# Editing a minibinder against an Hsp90 ATPase activator homologue

The surface covered by this binder centred on a helix lined with small and aliphatic side chains, flanked by proline-containing loops and a few charged residues. It belonged to an Activator of Hsp90 ATPase homologue 1/2-like C-terminal domain-containing protein from Verrucomicrobiae. All structures here were modelled, and every verdict on binding is a prediction drawn from those models, not a measurement.

Target sequence: MNAVAPHEILSSRLLNHPREQVFEAFSDPARLTLWFGPAGFTSTFETFDFRPGGEWVFVFHGPNGVDHPNRSRFVEVVRPACIVYDHVVPPRFRMTMTLEEEAGGTRLTWRMAFEAASLCEALKGVCVPANEENFDRLEAQLSRS

Starting binder, 63 residues: LKYMPNAILEFKSEAEDNGVKVRIYRATKDGKEYKLILVEDSEGEYAFMIDKNNKLVYIERLR

Predicted starting complex, target first:
Amino acid sequence: MNAVAPHEILSSRLLNHPREQVFEAFSDPARLTLWFGPAGFTSTFETFDFRPGGEWVFVFHGPNGVDHPNRSRFVEVVRPACIVYDHVVPPRFRMTMTLEEEAGGTRLTWRMAFEAASLCEALKGVCVPANEENFDRLEAQLSRS
Amino acid sequence: LKYMPNAILEFKSEAEDNGVKVRIYRATKDGKEYKLILVEDSEGEYAFMIDKNNKLVYIERLR
Repeated sequence: MNAVAPHEILSSRLLNHPREQVFEAFSDPARLTLWFGPAGFTSTFETFDFRPGGEWVFVFHGPNGVDHPNRSRFVEVVRPACIVYDHVVPPRFRMTMTLEEEAGGTRLTWRMAFEAASLCEALKGVCVPANEENFDRLEAQLSRS
Repeated sequence: LKYMPNAILEFKSEAEDNGVKVRIYRATKDGKEYKLILVEDSEGEYAFMIDKNNKLVYIERLR
């Protein structure tokens, strides 16, 4: 049972690829820049220290020329099953990504925990569709191999 | 707000929980609608501007 608290957004997708392949898409900035982010955005990574306590610093470049600096800190990195990070610039949230074997593939789950339920509710309209679009692009990237 | 000097703002809601205050406005400028979210927490106050397609336009630190 996937209980969702008022301050959380839960998104998941069954991917027809093994967990190791799915996990690899998150472990490398060169791969992340191919699929991760809002539709139509590109990204530039400054730091990607993929381990507990490591920092993840990058910029999303919007299609209208507006840059969105991002900074996060990894909390857990358990290959190939789990990635947890804190998004430490506004909007602040903890992301828990889990990869579970399901039906010969991977159940990828993104649990976003915000500081407050009211913040979560205010941003849900942006975040939920964005998560689904990210899953679409991830699935497309995995199919290219 | 410096990025919306002639915008028409309509207050929609306010909530506060866990030390975070969120205020939501509908902002209209040049015939276009936006959602303006003001967030105040222990570290400051931030504005989030979202267009009618639910795309984040920008984030601005106010304090």

The starting binder laid its β-sheet across the helix, with V22, I37, V39 and I50 meeting target residues between S118 and V126. Binder Y46 and F48 covered target P90 and P91. At the edges, binder D41 and E43 paired with target R92, and binder K55 with target E133. A script chose the edits, all in the binder, and each trial was compared with the incumbent, the best design up to then.

## Trial 1: V57L

Binder V57, on strand 5, only grazed target H68. With leucine there, computed binding went up, and the variant became the incumbent. L57 lightly touched both N64 and H68 of the target, while binder I59 settled against H68. The longer side chain probably helped this edge of the sheet meet the target, though its own contacts were slight.

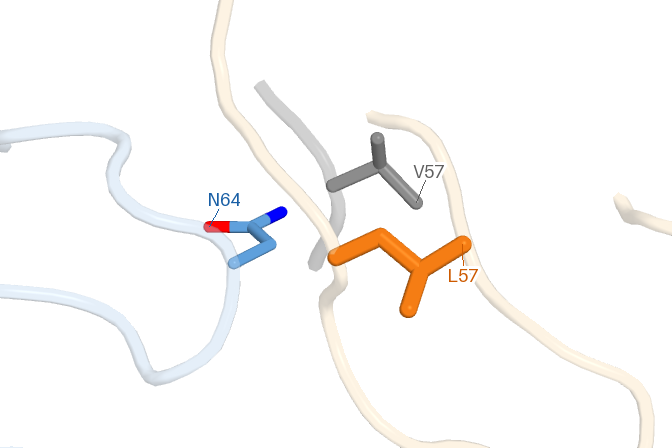
Binder edit V57L near target N64, with the old side chain in gray, the new one in orange and the target in blue. Only one of the repeated predictions is pictured each time, with dashes for its possible hydrogen bonds; only those that persist from model to model count as bonds in the text.

## Trial 2: V22M

On strand 2, binder V22 rested against target S118 and L119. The methionine variant was a poorer predicted binder and was dropped. M22 kept S118 but traded L119 for A122. Binder V39 also lost L119, and binder D17 lost its hydrogen bonds to the target backbone at A117 and S118. A long side chain seems to have disturbed the close fit at the start of the helix.

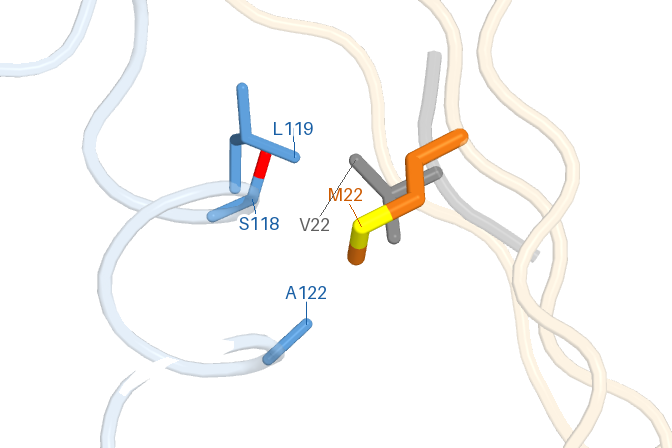
V22M beside target S118, L119 and A122.

## Trial 3: E43Q, F48Q and L57I

Binder E43 formed a salt bridge with target R92, F48 lay against target P90, P91 and L123, and L57 brushed target N64 and H68. Together the edits were expected to reduce affinity sharply, and none was kept. Q43 still touched R92 without the charge pairing, Q48 barely reached its nonpolar neighbours, and I57 had no steady partner. A polar amide on a hydrophobic patch is a plausible culprit, but its effect was not isolated.

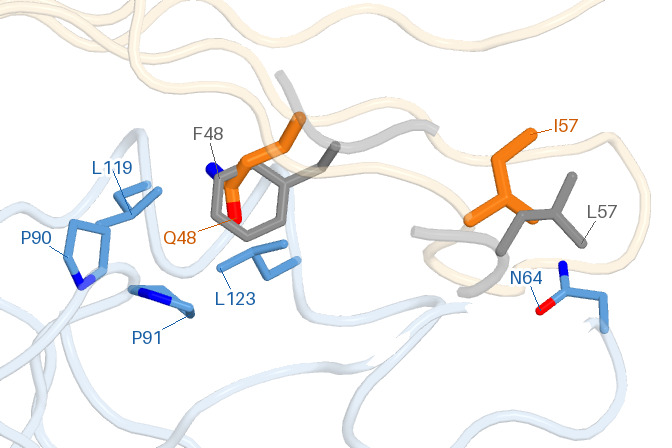
F48Q and L57I with target N64, P90, P91, L119 and L123.

## Trial 4: D17S and K55R

Binder D17, on strand 1, touched target A116 and hydrogen-bonded to A117 and S118. Binder K55, in a loop, paired with target E133. Computed binding went up, and both edits entered the incumbent.

S17 retained the hydrogen bonds, and the binder backbone at S17 and V20 now bonded to target S118 as well. R55 kept the salt bridge and also lay against target A39. The small serine may have let the backbone approach the helix, while arginine offered more contact surface. Either could account for the gain.

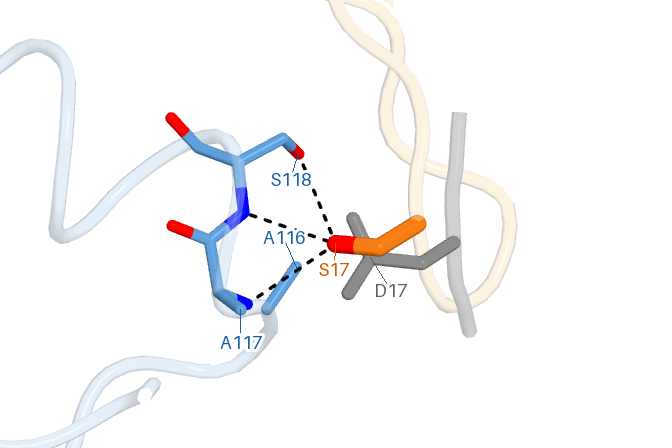
D17S beside target A116, A117 and S118.

## Trial 5: N18D

Binder N18, in the turn after strand 1, hydrogen-bonded to the backbone of target E115 and touched A116. Aspartate was predicted to be harmless but no improvement, so the incumbent stayed. D18, which lacks asparagine's side-chain donor, only skimmed target E115, A116 and A117. The original contacts apparently contributed little.

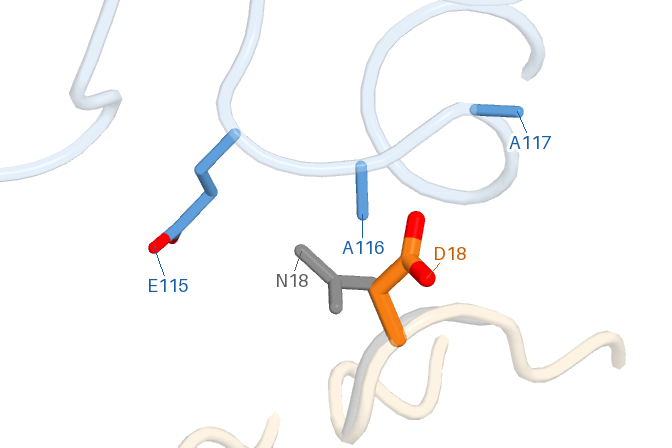
N18D beside target E115, A116 and A117.

## Trial 6: I37S

Binder I37, on strand 3, sat against target A122. The serine variant was expected to be a weaker binder and was set aside. S37 hardly reached A122, and binder R55 and L56 lost their contacts with target A39 and F41. Alanine protrudes so little that the binder probably had to supply the nonpolar bulk here.

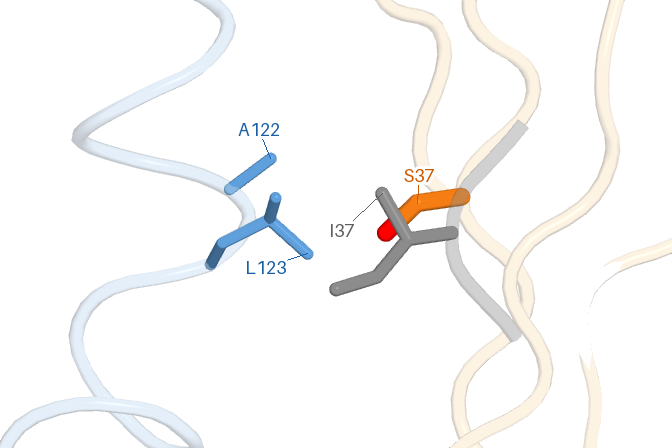
I37S beside target A122 and L123.

## Trial 7: V39F

Further along strand 3, binder V39 met target L119. Phenylalanine lowered computed binding and was not kept. F39 retained L119 and added target P90 and P91, while binder Y58 lost target V66. The ring may have crowded the site and shifted the sheet, although the contacts alone do not settle this.

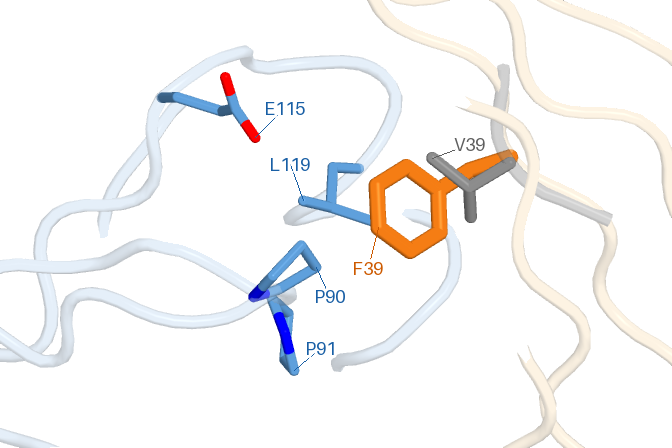
V39F among target P90, P91, E115 and L119.

## Trial 8: A7P, R23K and F48V

Neither binder A7, in a loop, nor R23, on strand 2, had a steady target contact. F48, on strand 4, touched target P91 and L123. This combination was a better predicted binder and became the incumbent.

P7 and K23 made no steady contact either. V48 kept L123, while binder Y46 picked up target P91 and binder L56 reached target P38. Valine suits a β-strand, and its smaller size may have let its neighbours settle in. Indirect effects of the other two edits cannot be excluded.

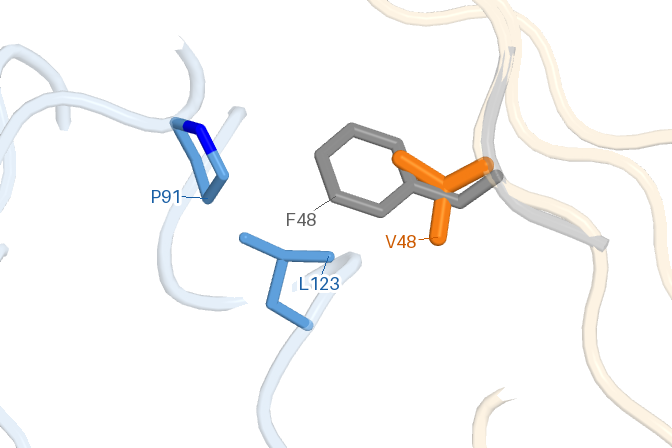
F48V beside target P91 and L123.

## Trial 9: Y46W, I59E and R61L

Binder Y46 covered target P90 and P91, the backbone of I59 hydrogen-bonded to target H68, and R61 lay near the like charge of target R92. The set was predicted to be harmful and was discarded. W46 added target L119, L61 touched P90, and E59 met H68 without the backbone bond. Meanwhile binder I24, V48 and R55 lost target A122, L123 and A39, respectively. Those losses may have outweighed the new contacts and the relief of charge repulsion.

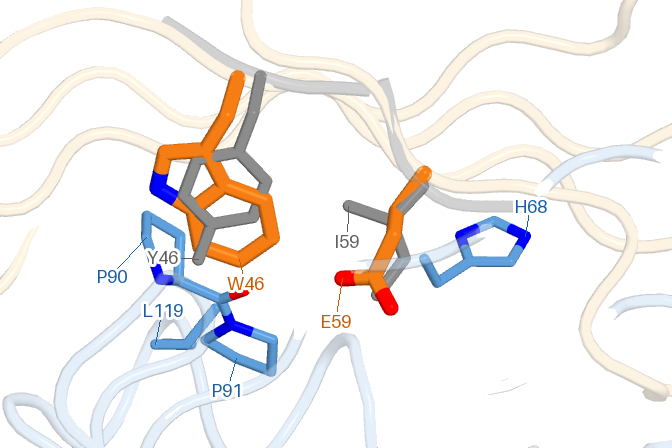
Y46W and I59E with target H68, P90, P91 and L119.

## Trial 10: E43Y

Binder E43 reached from its loop to form the salt bridge with target R92. Tyrosine left computed binding about the same, and glutamate was retained. Y43 lay against R92 instead. Aromatic rings pair well with arginine, so one interaction may have replaced the other, or the salt bridge may have been worth little.

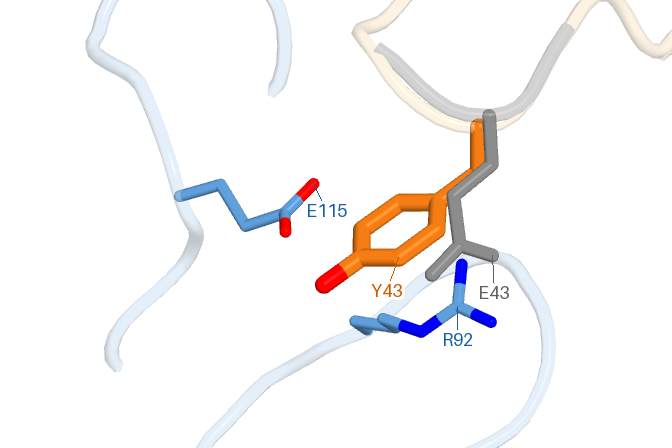
E43Y near target R92 and E115.

## Trial 11: D41E, I50E and I59K

Binder D41 paired with target R92 close to the acidic E115, I50 rested on target V126, and I59 bonded through its backbone to target H68. Computed binding fell steeply, and the edits were rejected. The variant could not be placed reliably, so its contacts are unknown. A carboxylate facing V126 would be costly to bury, but the other edits may have contributed.

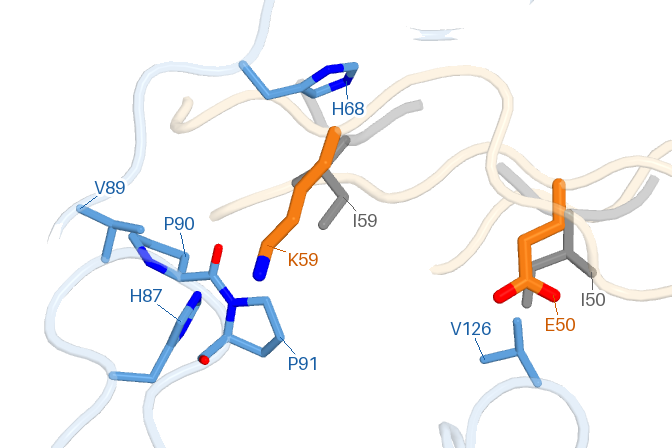
I59K and I50E overlaid on the incumbent's pose, with target H68, H87, V89, P90, P91 and V126.

## Trial 12: I37K

Here binder I37, the partner of target A122, became lysine. The result was a far poorer predicted binder, and isoleucine stayed. No dependable bound arrangement emerged. Taken with the serine variant, this suggests that the position needed a nonpolar side chain, and that a charge against the helix was even less welcome than a small polar group.

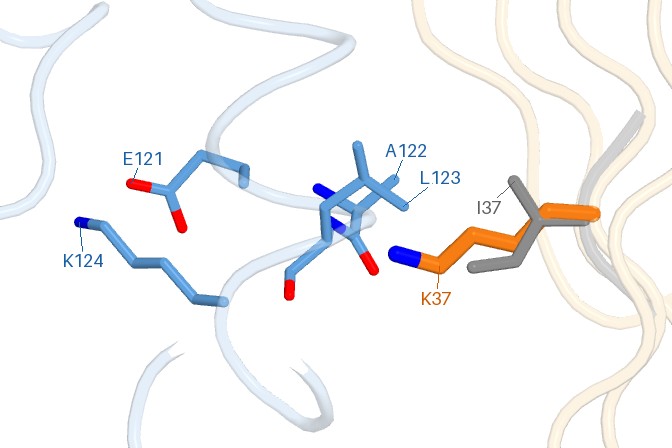
I37K overlaid on the incumbent's pose, with target E121, A122, L123 and K124.

## Trial 13: V22Y, N54Y and L57T

Binder V22 touched target S118, N54 skimmed target G125 and V126, and L57 lightly met target F41, P63, N64 and H68. These edits were expected to reduce affinity greatly and were dropped. The modelled placement was too uncertain to interpret. Tyrosine at 22 may have been too large, as methionine seemed to be, though it was not tested alone.

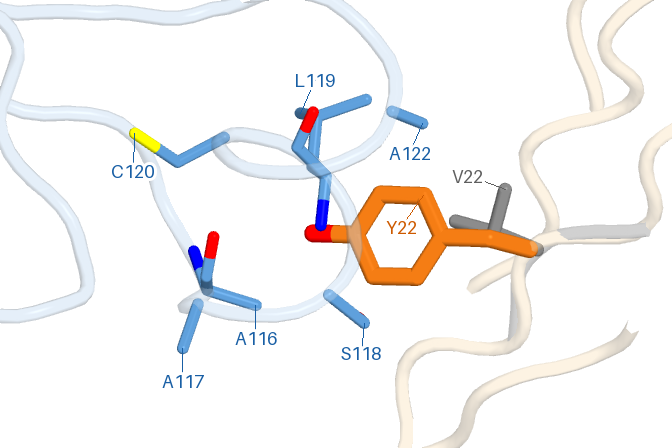
V22Y overlaid on the incumbent's pose, with target A116, A117, S118, L119, C120 and A122.

## Trial 14: S17D and I59A

Binder S17 hydrogen-bonded to target A117 and S118, and the backbone of binder I59 to target H68. The variant was expected to be a much weaker binder, so the incumbent stood. D17 touched A116 and bonded to A117, but the bonds from binder positions 17 and 20 to S118 disappeared. A59 touched target P90 and lost the H68 bond. This fits a preference for serine at 17, although the loss may equally have come from position 59.

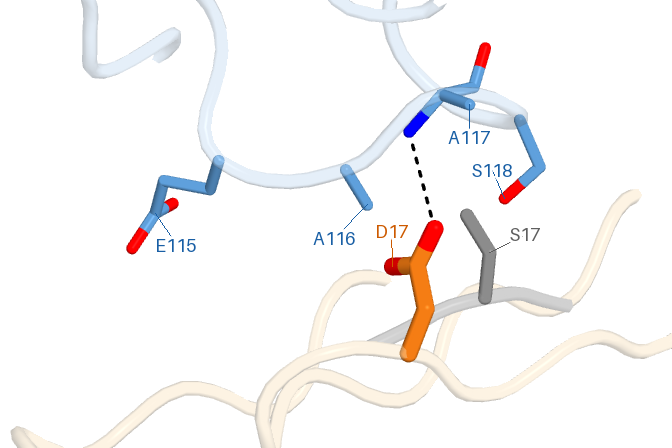
S17D beside target E115, A116, A117 and S118.

## Trial 15: E16Q, V39I and E43P

Binder E16 grazed target S118, V39 met target L119, and E43 paired with target R92. Computed binding went down, and nothing was carried forward. Q16 and I39 had the same partners as before, while P43 scarcely touched R92. Proline offered neither a charge nor an aromatic face to the arginine, and isoleucine may have been too bulky, but these effects could not be separated.

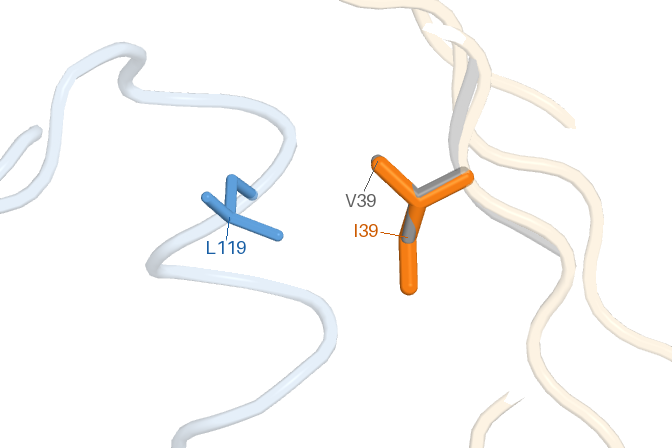
V39I beside target L119.

## Trial 16: E16D, I50P and N54H

Binder E16 lightly touched target S118, I50 sat on target V126, and N54 brushed target G125 and V126. The combination was predicted to be very harmful and was not adopted. D16 had no steady contact, P50 only skimmed the helix, and H54 grazed target P38. Binder S17 also lost some of its hydrogen bonding. Proline lacks a backbone NH and could have distorted strand 4, though it was not the only change.

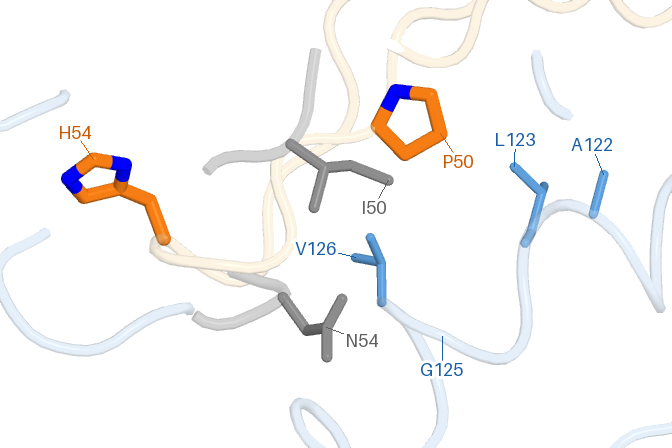
I50P and N54H with target A122, L123, G125 and V126.

## The final design

The best design was the one from trial 8, carrying A7P, D17S, R23K, F48V, K55R and V57L. It was a far better predicted binder than the start, with a confidently modelled interface.

Final sequence: LKYMPNPILEFKSEAESNGVKVKIYRATKDGKEYKLILVEDSEGEYAVMIDKNNRLLYIERLR

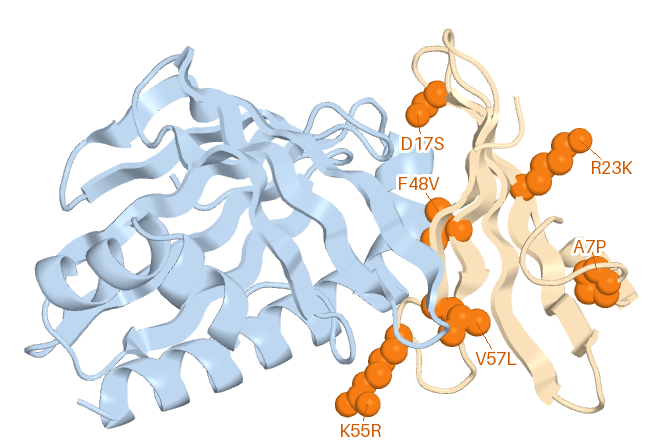
The final complex, with the target in pale blue, the binder in pale orange and side chains differing from the start as orange spheres.

## What this target wants

The predictions favored a closely fitting, aliphatic face against the target helix: binder V22 at S118, V39 at L119, I24 and I37 at A122, V48 at L123 and I50 at V126. Binder Y46 supplied a ring for target P90 and P91. At the start of the helix, the favored arrangement had a small serine at binder 17, with hydrogen bonds to target A117 and S118.

Around the rim, the better predicted designs had leucine at binder 57, arginine at 55 for target E133 and A39, and a backbone bond from 59 to target H68. Target R92 was met by an acid at binder 41 and either glutamate or tyrosine at 43. The preferences at 17, 48 and 55 rested on combined edits.

The predictions argued most directly against polar or charged residues at binder 37, and against methionine at 22 or phenylalanine at 39. Less certainly, they disfavored glutamine at 48 and glutamate or proline at 50. Extra reach from one side chain was no benefit in the models when its neighbours lost their fit.